A binder at this site faced a mixed chemical problem: nonpolar side chains lay close to charged ones, and covering the former risked stripping water from the latter. The target was a tyrosine specific protein phosphatases domain-containing protein from Bacillota, and the binder was a nanobody. Nothing here was measured; structures and outcomes alike were computed.

Target sequence: MFEPQWVIPGVLARSARPGRALGPYAEAPREEVDSWLAVLKEMGIRSIICLLDDKHLCLYKDLPEGLVEYYRACGFNAAHIMVRDPVLGGVVTDEALQKVWMAYQEMPKPVLIHCSAGRDRTGKAIDYILKMMERKQQKQ

Starting nanobody: QLQLVESGGGLVQAGGSMRLSCAASGSTSGYVGGWHRQAPGKQRELVAAIYLDITYYDDSVKGRFTISRDNTKNTVYLQMNSLKVEDTAVYYCARWPASSGDKIYWGQGTQVTVSS

Modelled complex:
């Protein structure tokens, strides 16, 4: 799993979900979310893209407004672009990747992207963003 | 294997300027280019980075240092202005693929010494 870290320093970061260290399907108490958000604030993260499906979102029972709304309540810009867990047969679609690219372009930087472990779904989203950035550079 | 060759270091008076260069011997398409520094007894720290047209600077050097690149020469530059004694360190250029981040290629290091 990925601790919060830069992909492009000062602009794009990646992470596992808050509380993932407790286990892949462990419930995460509010204090785990708050500790993770404090790290993001220290990094200067302004925006969060959450790729979690409903099964992982249900692990945040201490947050009555839900995880993504809690991000917003804590002062982050947040987008939820659901990608079903690959373990359950989910596939990262072109439509989902296009939504990630659109959100990334619109959101205040730096942007952090996370799924559960921060590896598979997040990695594909990051690879797509990097590809799209390169394409825009070449058209100049 | 990517090889990085640094040049441009040396001794300079406080308030002076210096430019570091880092030429790469292989393809760096999709790579972040960066400069790290390590003062005696301290950890190596990222000073500046560039990816495409996106630049990053540590707060301690913002407004004084400028990172740039020349793709035709496969070279990344660090222009250091208004140098301070605390900028004294060995400076290492680095290149790493943005997509993986784990494989960092390092230059040999060049000493920058700022005298008061």
């Amino acid at each position: 799993m990925f601790e919060p870290q830069w992909v492009i320093p000062g602009v794009l970061a990646r992470s596992a979900r808050p509380g993932r260290a407790l286990g892949p399907y462990a419930e995460a108490p509010r204090e785990e979310v708050d500790s993770w958000l404090a790290v993001l604030k220290e990094m200067g993260i302004r925006s969060i893209i959450c790729l979690l499906d409903d099964k992982h979102l249900c692990l945040y029972k201490d947050l009555p407004e839900g995880l993504v709304e809690y991000y917003r309540a804590c002062g982050f810009n947040a987008a939820h672009i659901m990608v079903r867990d690959p373990v359950l047969g989910g596939v990262v679609t072109d439509e989902a990747l296009q939504k990630v690219w659109m959100a990334y372009q619109e959101m205040p930087k730096p942007v952090l992207i996370h799924c559960s472990a921060g590896r598979d779904r997040t990695g594909k989203a990051i690879d797509y963003i990097l590809k799209m950035m390169e394409r825009k550079q070449q058209k100049q | 294997q990517l090889q990085l060759v640094e040049s441009g270091g040396g001794l300079v008076q406080a308030g002076g300027s210096m430019r570091l260069s880092c030429a790469a011997s292989g393809s760096t398409s999709g790579y972040v280019g960066g400069w790290h520094r390590q003062a005696p007894g301290k950890q190596r720290e990222l000073v500046a980075a560039i990816y495409l047209d996106i630049t990053y600077y540590d707060d301690s050097v913002k407004g004084r240092f400028t990172i740039s690149r020349d793709n035709t020469k496969n070279t990344v530059y660090l222009q250091m202005n208004s140098l301070k004694v605390e900028d004294t360190a060995v400076y290492y250029c680095a290149r790493w693929p943005a997509s993986s981040g784990d494989k960092i290629y390092w230059g040999q290091g060049t000493q920058v010494t700022v005298s008061s």

Numbering runs sequentially along each chain, without an antibody scheme. Each mutant was made from the best design so far, called the reference, and compared with it.

## Mutant 1: Y51L, D53I, I54M

The binder bearing Y51L, D53I and I54M in CDR2 was predicted to underperform the reference badly. Y51 had rested against target I8 and L130 and hydrogen-bonded to E134, D53 had grazed target Q137, and I54 had contacted target V11. The mutant could not be placed reliably, and no single mutation could be blamed.

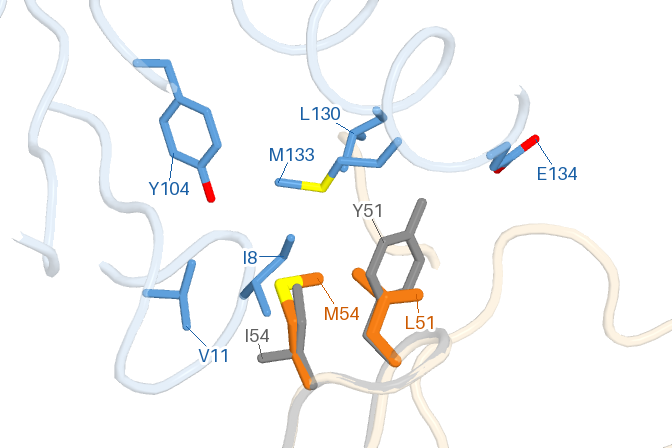
I54M and Y51L laid onto the earlier pose, with old side chains gray, new ones orange, and target residues, including I8, V11, L130 and E134, blue. Throughout, dashed lines are the polar contacts of just the one model drawn; the text follows the consensus of the predictions, so the two can differ.

## Mutant 2: W96R, S99M, S100H

For predicted binding, W96R, S99M and S100H in CDR3 were jointly beneficial. W96 had lain against target P9, whereas R96 hydrogen-bonded to the backbone of target V7. M99 packed against target D127 and L130, which serine had only brushed, while position 100 had no lasting contact before or after. The new bond and the longer side chain may both have helped, and all three mutations were carried forward.

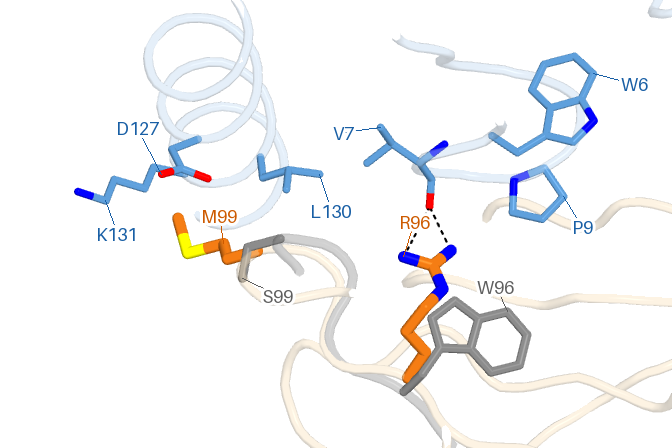
S99M and W96R with target W6, V7, P9, D127, L130 and K131.

## Mutant 3: Y56V

The computed verdict on Y56V was a severely impaired binder. This CDR2 tyrosine had covered target loop residues P9 and G10, and with valine no dependable pose emerged. Aromatic rings stack well on proline, which a short, branched side chain probably could not imitate.

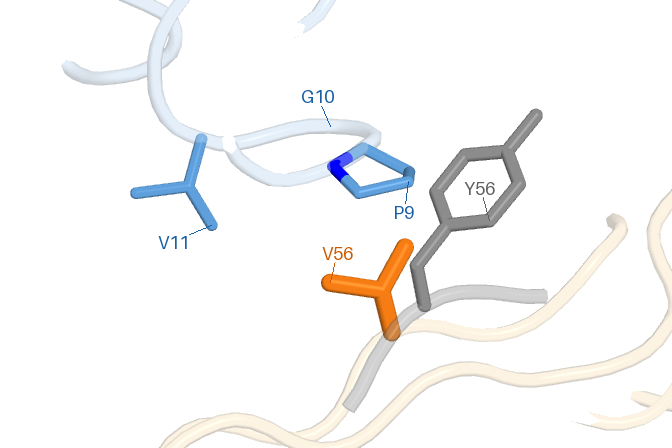
Y56V with target P9, G10 and V11.

## Mutant 4: P97K

With P97K, the modelled interaction gained strength over the reference. Neither residue at this CDR3 position touched the target consistently, so direct contacts did not explain the gain. Removing proline may have freed the loop's backbone. K97 was kept.

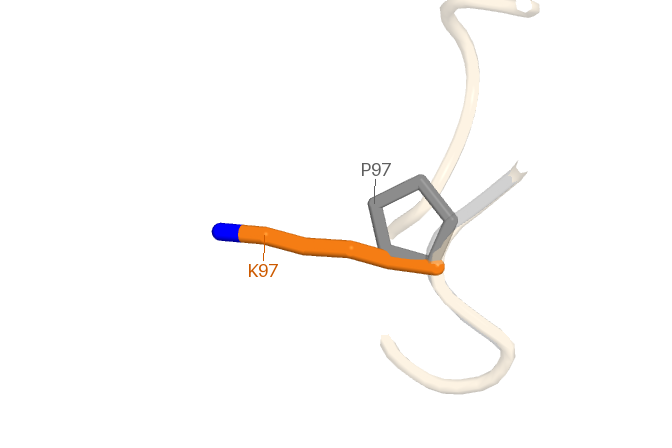
P97K, with no target residue close enough to draw.

## Mutant 5: R96W, M99T, H100G

R96W, M99T and H100G greatly undermined the predicted interaction. In the reference, R96 bonded to the target's V7 backbone, M99 lay against target L130 and K131, and H100 now hydrogen-bonded to target D127. With all three CDR3 side chains replaced, the binder had no trustworthy placement.

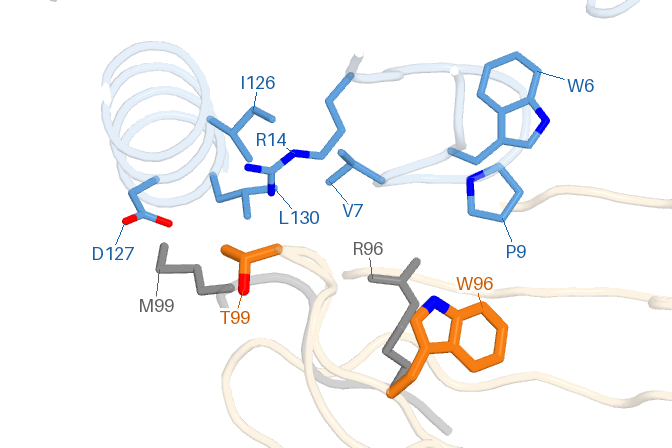
M99T and R96W with target residues including V7, P9, D127 and L130.

## Mutant 6: A49I

Predicted affinity after A49I was reduced. Both side chains at this CDR2 position contacted target P9, but binder M99 lost its contact with target K131. The extra bulk found no new partner and may have nudged the binder out of position.

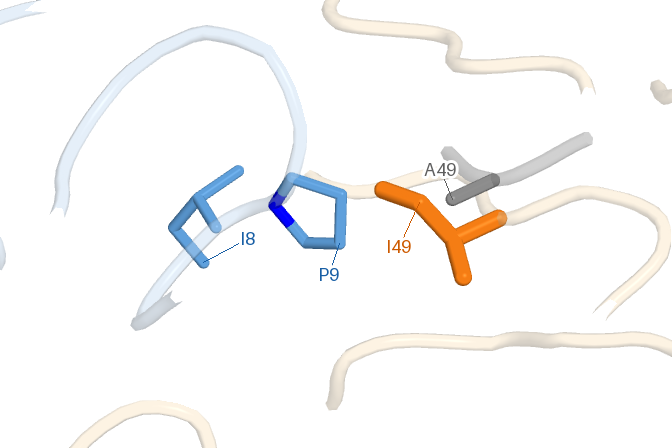
A49I with target I8 and P9.

## Mutant 7: T28S

The binder bearing T28S was predicted to perform like the reference. Neither small hydroxyl residue at this CDR1 position engaged the target steadily, consistent with a neutral swap. T28 stayed.

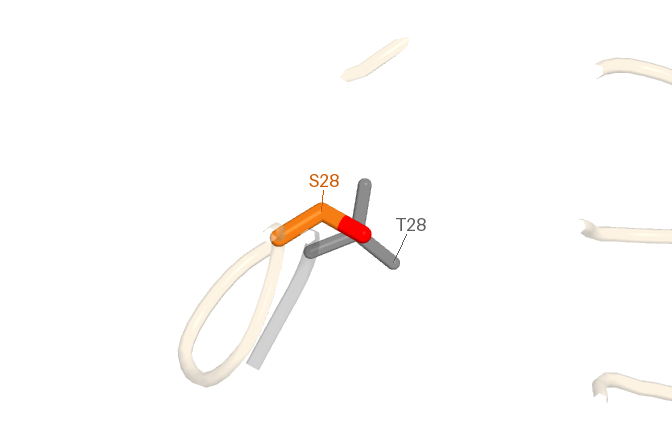
T28S, with no target residue within drawing range.

## Mutant 8: R96W, M99G, H100Y

For modelled binding, R96W, M99G and H100Y were highly detrimental. W96 returned to target P9 at the expense of the V7 bond, and Y100 only skimmed target D127, to which histidine had bonded. The G99 backbone gained a hydrogen bond to target R14, and binder I54 reached target M133, but these additions apparently did not offset the losses.

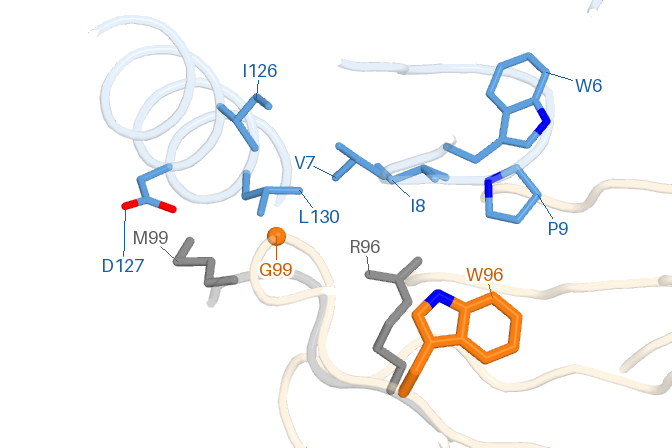
M99G and R96W with target residues including V7, P9, D127 and L130.

## Mutant 9: Y51L, R96S, H100V

The prediction for Y51L, R96S and H100V was a much poorer binder. The replaced residues had hydrogen-bonded to target E134, V7 and D127, respectively, and the mutant's pose was unresolved. Leucine and valine side chains cannot form such bonds, and serine has little reach, although the individual costs could not be separated.

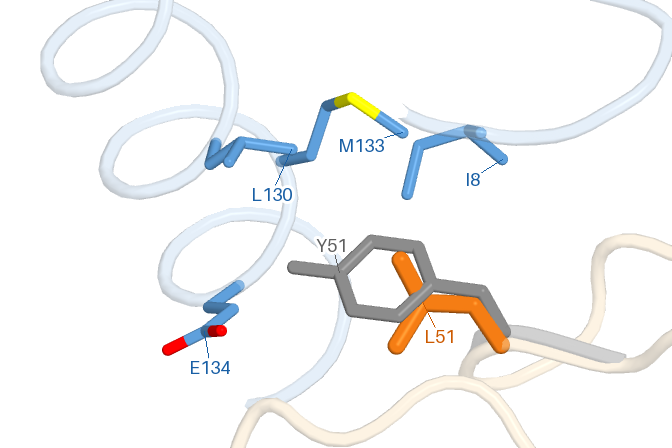
Y51L laid onto the earlier pose, with target I8, L130, M133 and E134.

## Mutant 10: R96F

With R96F alone, the computed interaction lost much of its strength. Phenylalanine settled on target P9 in place of the V7 backbone bond, and binder H100 lost both its bond and its packing with target D127. This isolated position 96 and suggested that arginine, a long hydrogen-bond donor, also helped position the rest of CDR3.

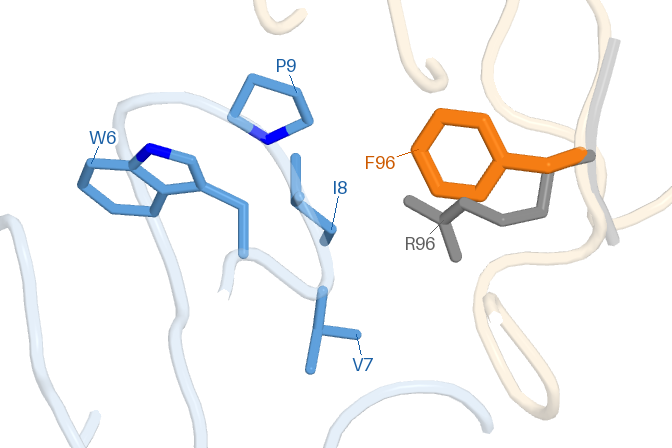
R96F with target W6, V7, I8 and P9.

## Mutant 11: D102G

D102G reinforced the predicted interaction. This CDR3 position made no persistent target contact in either form, but other residues changed partners. Binder H100 gained packing on target F2 and a hydrogen bond to R14 while losing one to D127. Binder I54 reached target I8, and M99 left target L130 and K131. Added flexibility or the loss of a negative charge may have let the loop resettle. G102 joined the reference.

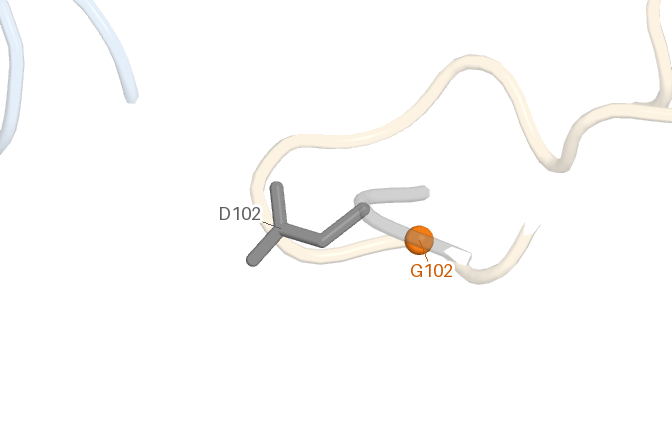
D102G, with the old binder laid onto the new pose and no target residue near enough to draw.

## Mutant 12: V32W

Expected affinity after V32W was sharply reduced. This CDR1 valine had sat just within reach of target V7, I8 and P9, and the mutant could not be docked with confidence. There was probably too little room for an indole.

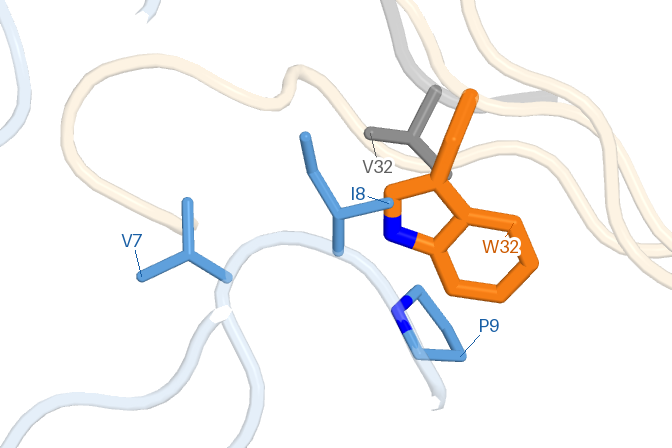
V32W with target V7, I8 and P9.

## Mutant 13: Y51G

The binder bearing Y51G fell far below the reference in the predictions. Glycine removed both the ring that covered target I8, L130 and M133 and the hydroxyl available to E134, leaving the pose uncertain. Tyrosine appeared well matched to this boundary between nonpolar and charged surface.

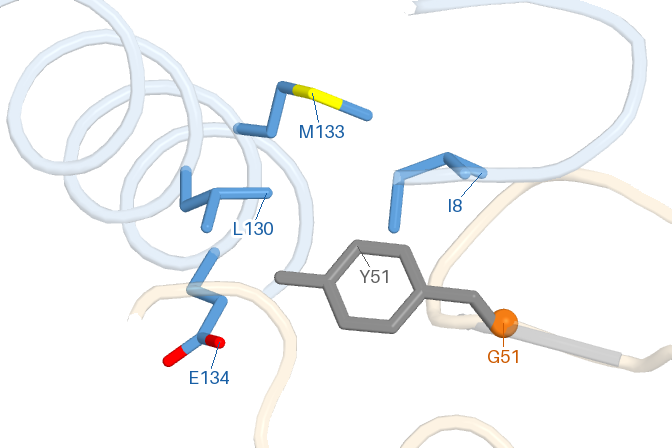
Y51G laid onto the earlier pose, with target I8, L130, M133 and E134.

## Mutant 14: A98G

As far as predicted binding went, A98G was strongly detrimental. This CDR3 residue traded packing on target L130 for backbone hydrogen bonds to target R14 and D127. Binder S29 and Y51 gained bonds to target E134 and the L130 backbone, respectively, and M99 met target G123. However, I54 lost target I8 and V11, and H100 lost target F2. The nonpolar packing was plausibly worth more than the new hydrogen bonds, which had to compete with water.

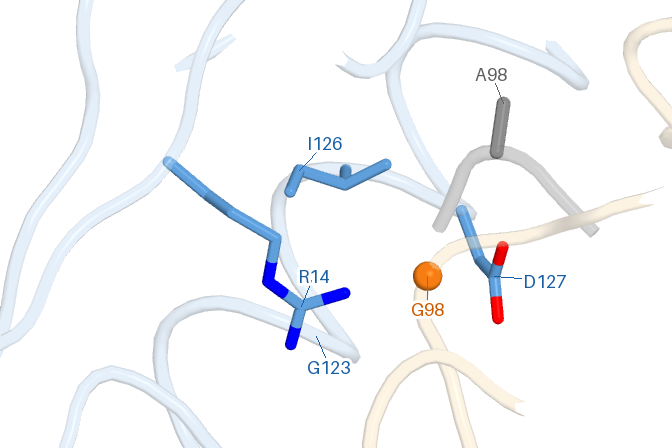
A98G, with the old binder laid onto the new pose, beside target R14, G123, I126 and D127.

## Mutant 15: A49P

The modelled verdict on A49P was a heavily impaired binder. Alanine had fitted against target P9, whereas the proline mutant found no convincing placement. Proline lacks a backbone NH and may have distorted the start of CDR2.

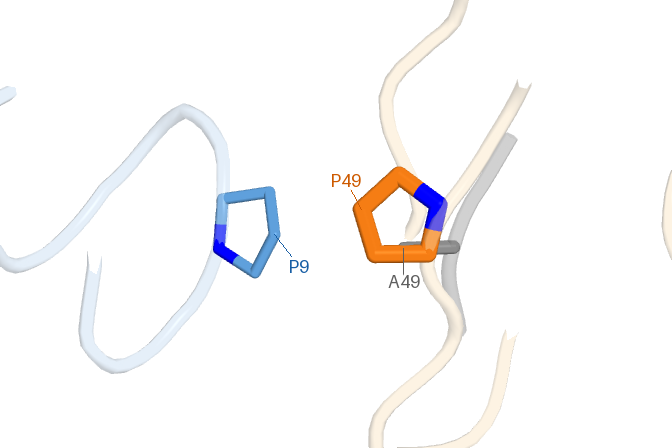
A49P laid onto the earlier pose, with target P9.

## Mutant 16: Y51R

With Y51R, the predicted interaction became far weaker than the reference's. Arginine could in principle have paired with target E134, tyrosine's hydrogen-bond partner, but no reliable pose resulted. Its charge was probably a poor substitute for a ring against target I8, L130 and M133.

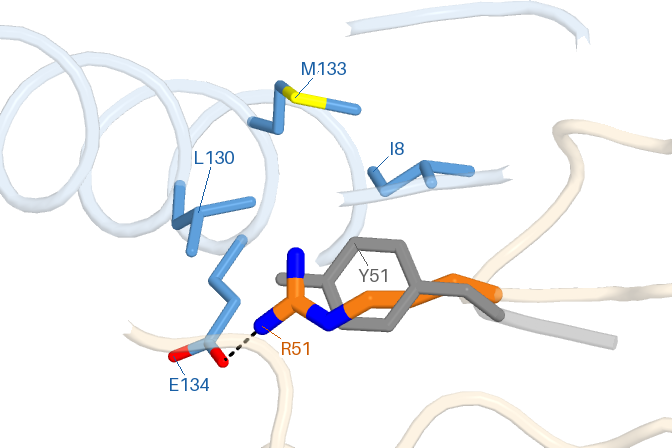
Y51R with target I8, L130, M133 and E134.

## Mutant 17: V32Y

V32Y severely undermined the computed interaction. Valine's glancing contact with target V7, I8 and P9 gave way to an undetermined pose. As with tryptophan, crowding by a large ring was a likely cause.

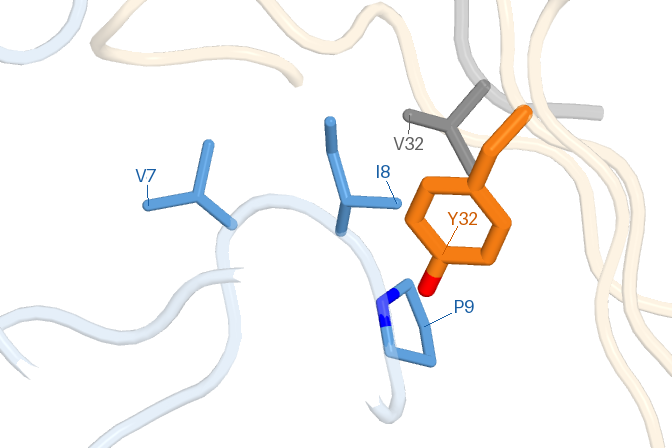
V32Y with target V7, I8 and P9.

## The resulting design

The best design was mutant 11, which carried W96R, P97K, S99M, S100H and D102G. It was predicted to bind far better than the start, with a confidently modelled interface.

Final sequence: QLQLVESGGGLVQAGGSMRLSCAASGSTSGYVGGWHRQAPGKQRELVAAIYLDITYYDDSVKGRFTISRDNTKNTVYLQMNSLKVEDTAVYYCARRKAMHGGKIYWGQGTQVTVSS

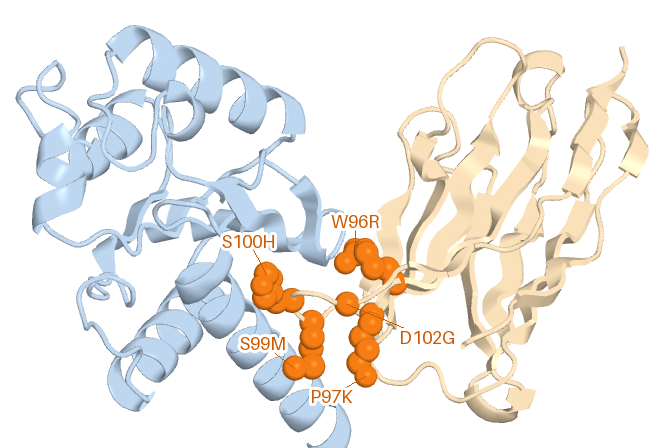
The whole final complex, with the target pale blue, the binder pale orange and side chains that differ from the start as orange spheres.

## What the predictions favored

In and around CDR2, the predictions favored close nonpolar packing. Binder L46, a small A49 and an aromatic Y56 surrounded target P9, while I54 covered target I8 and V11. Y51 supplied a ring for target I8, L130 and M133 and a hydrogen bond to E134. L52 lay along target M133, E134 and Q137, although it, like L46, was never varied.

In CDR3, they favored arginine at 96 for the target's V7 backbone and alanine at 98 for target L130. M99 ended up against target D127, and H100 packed on target F2, R14, R119 and G123, bonding to R14 and, through backbone, to D127. Neither M99 nor H100 was tested alone. K97 and G102 helped without steady contacts, perhaps through loop shape.

The changes to avoid, according to the predictions, were large rings at binder positions 32 and 96, extra bulk or proline at 49, glycine at 98, and loss of the tyrosine at 51 or 56.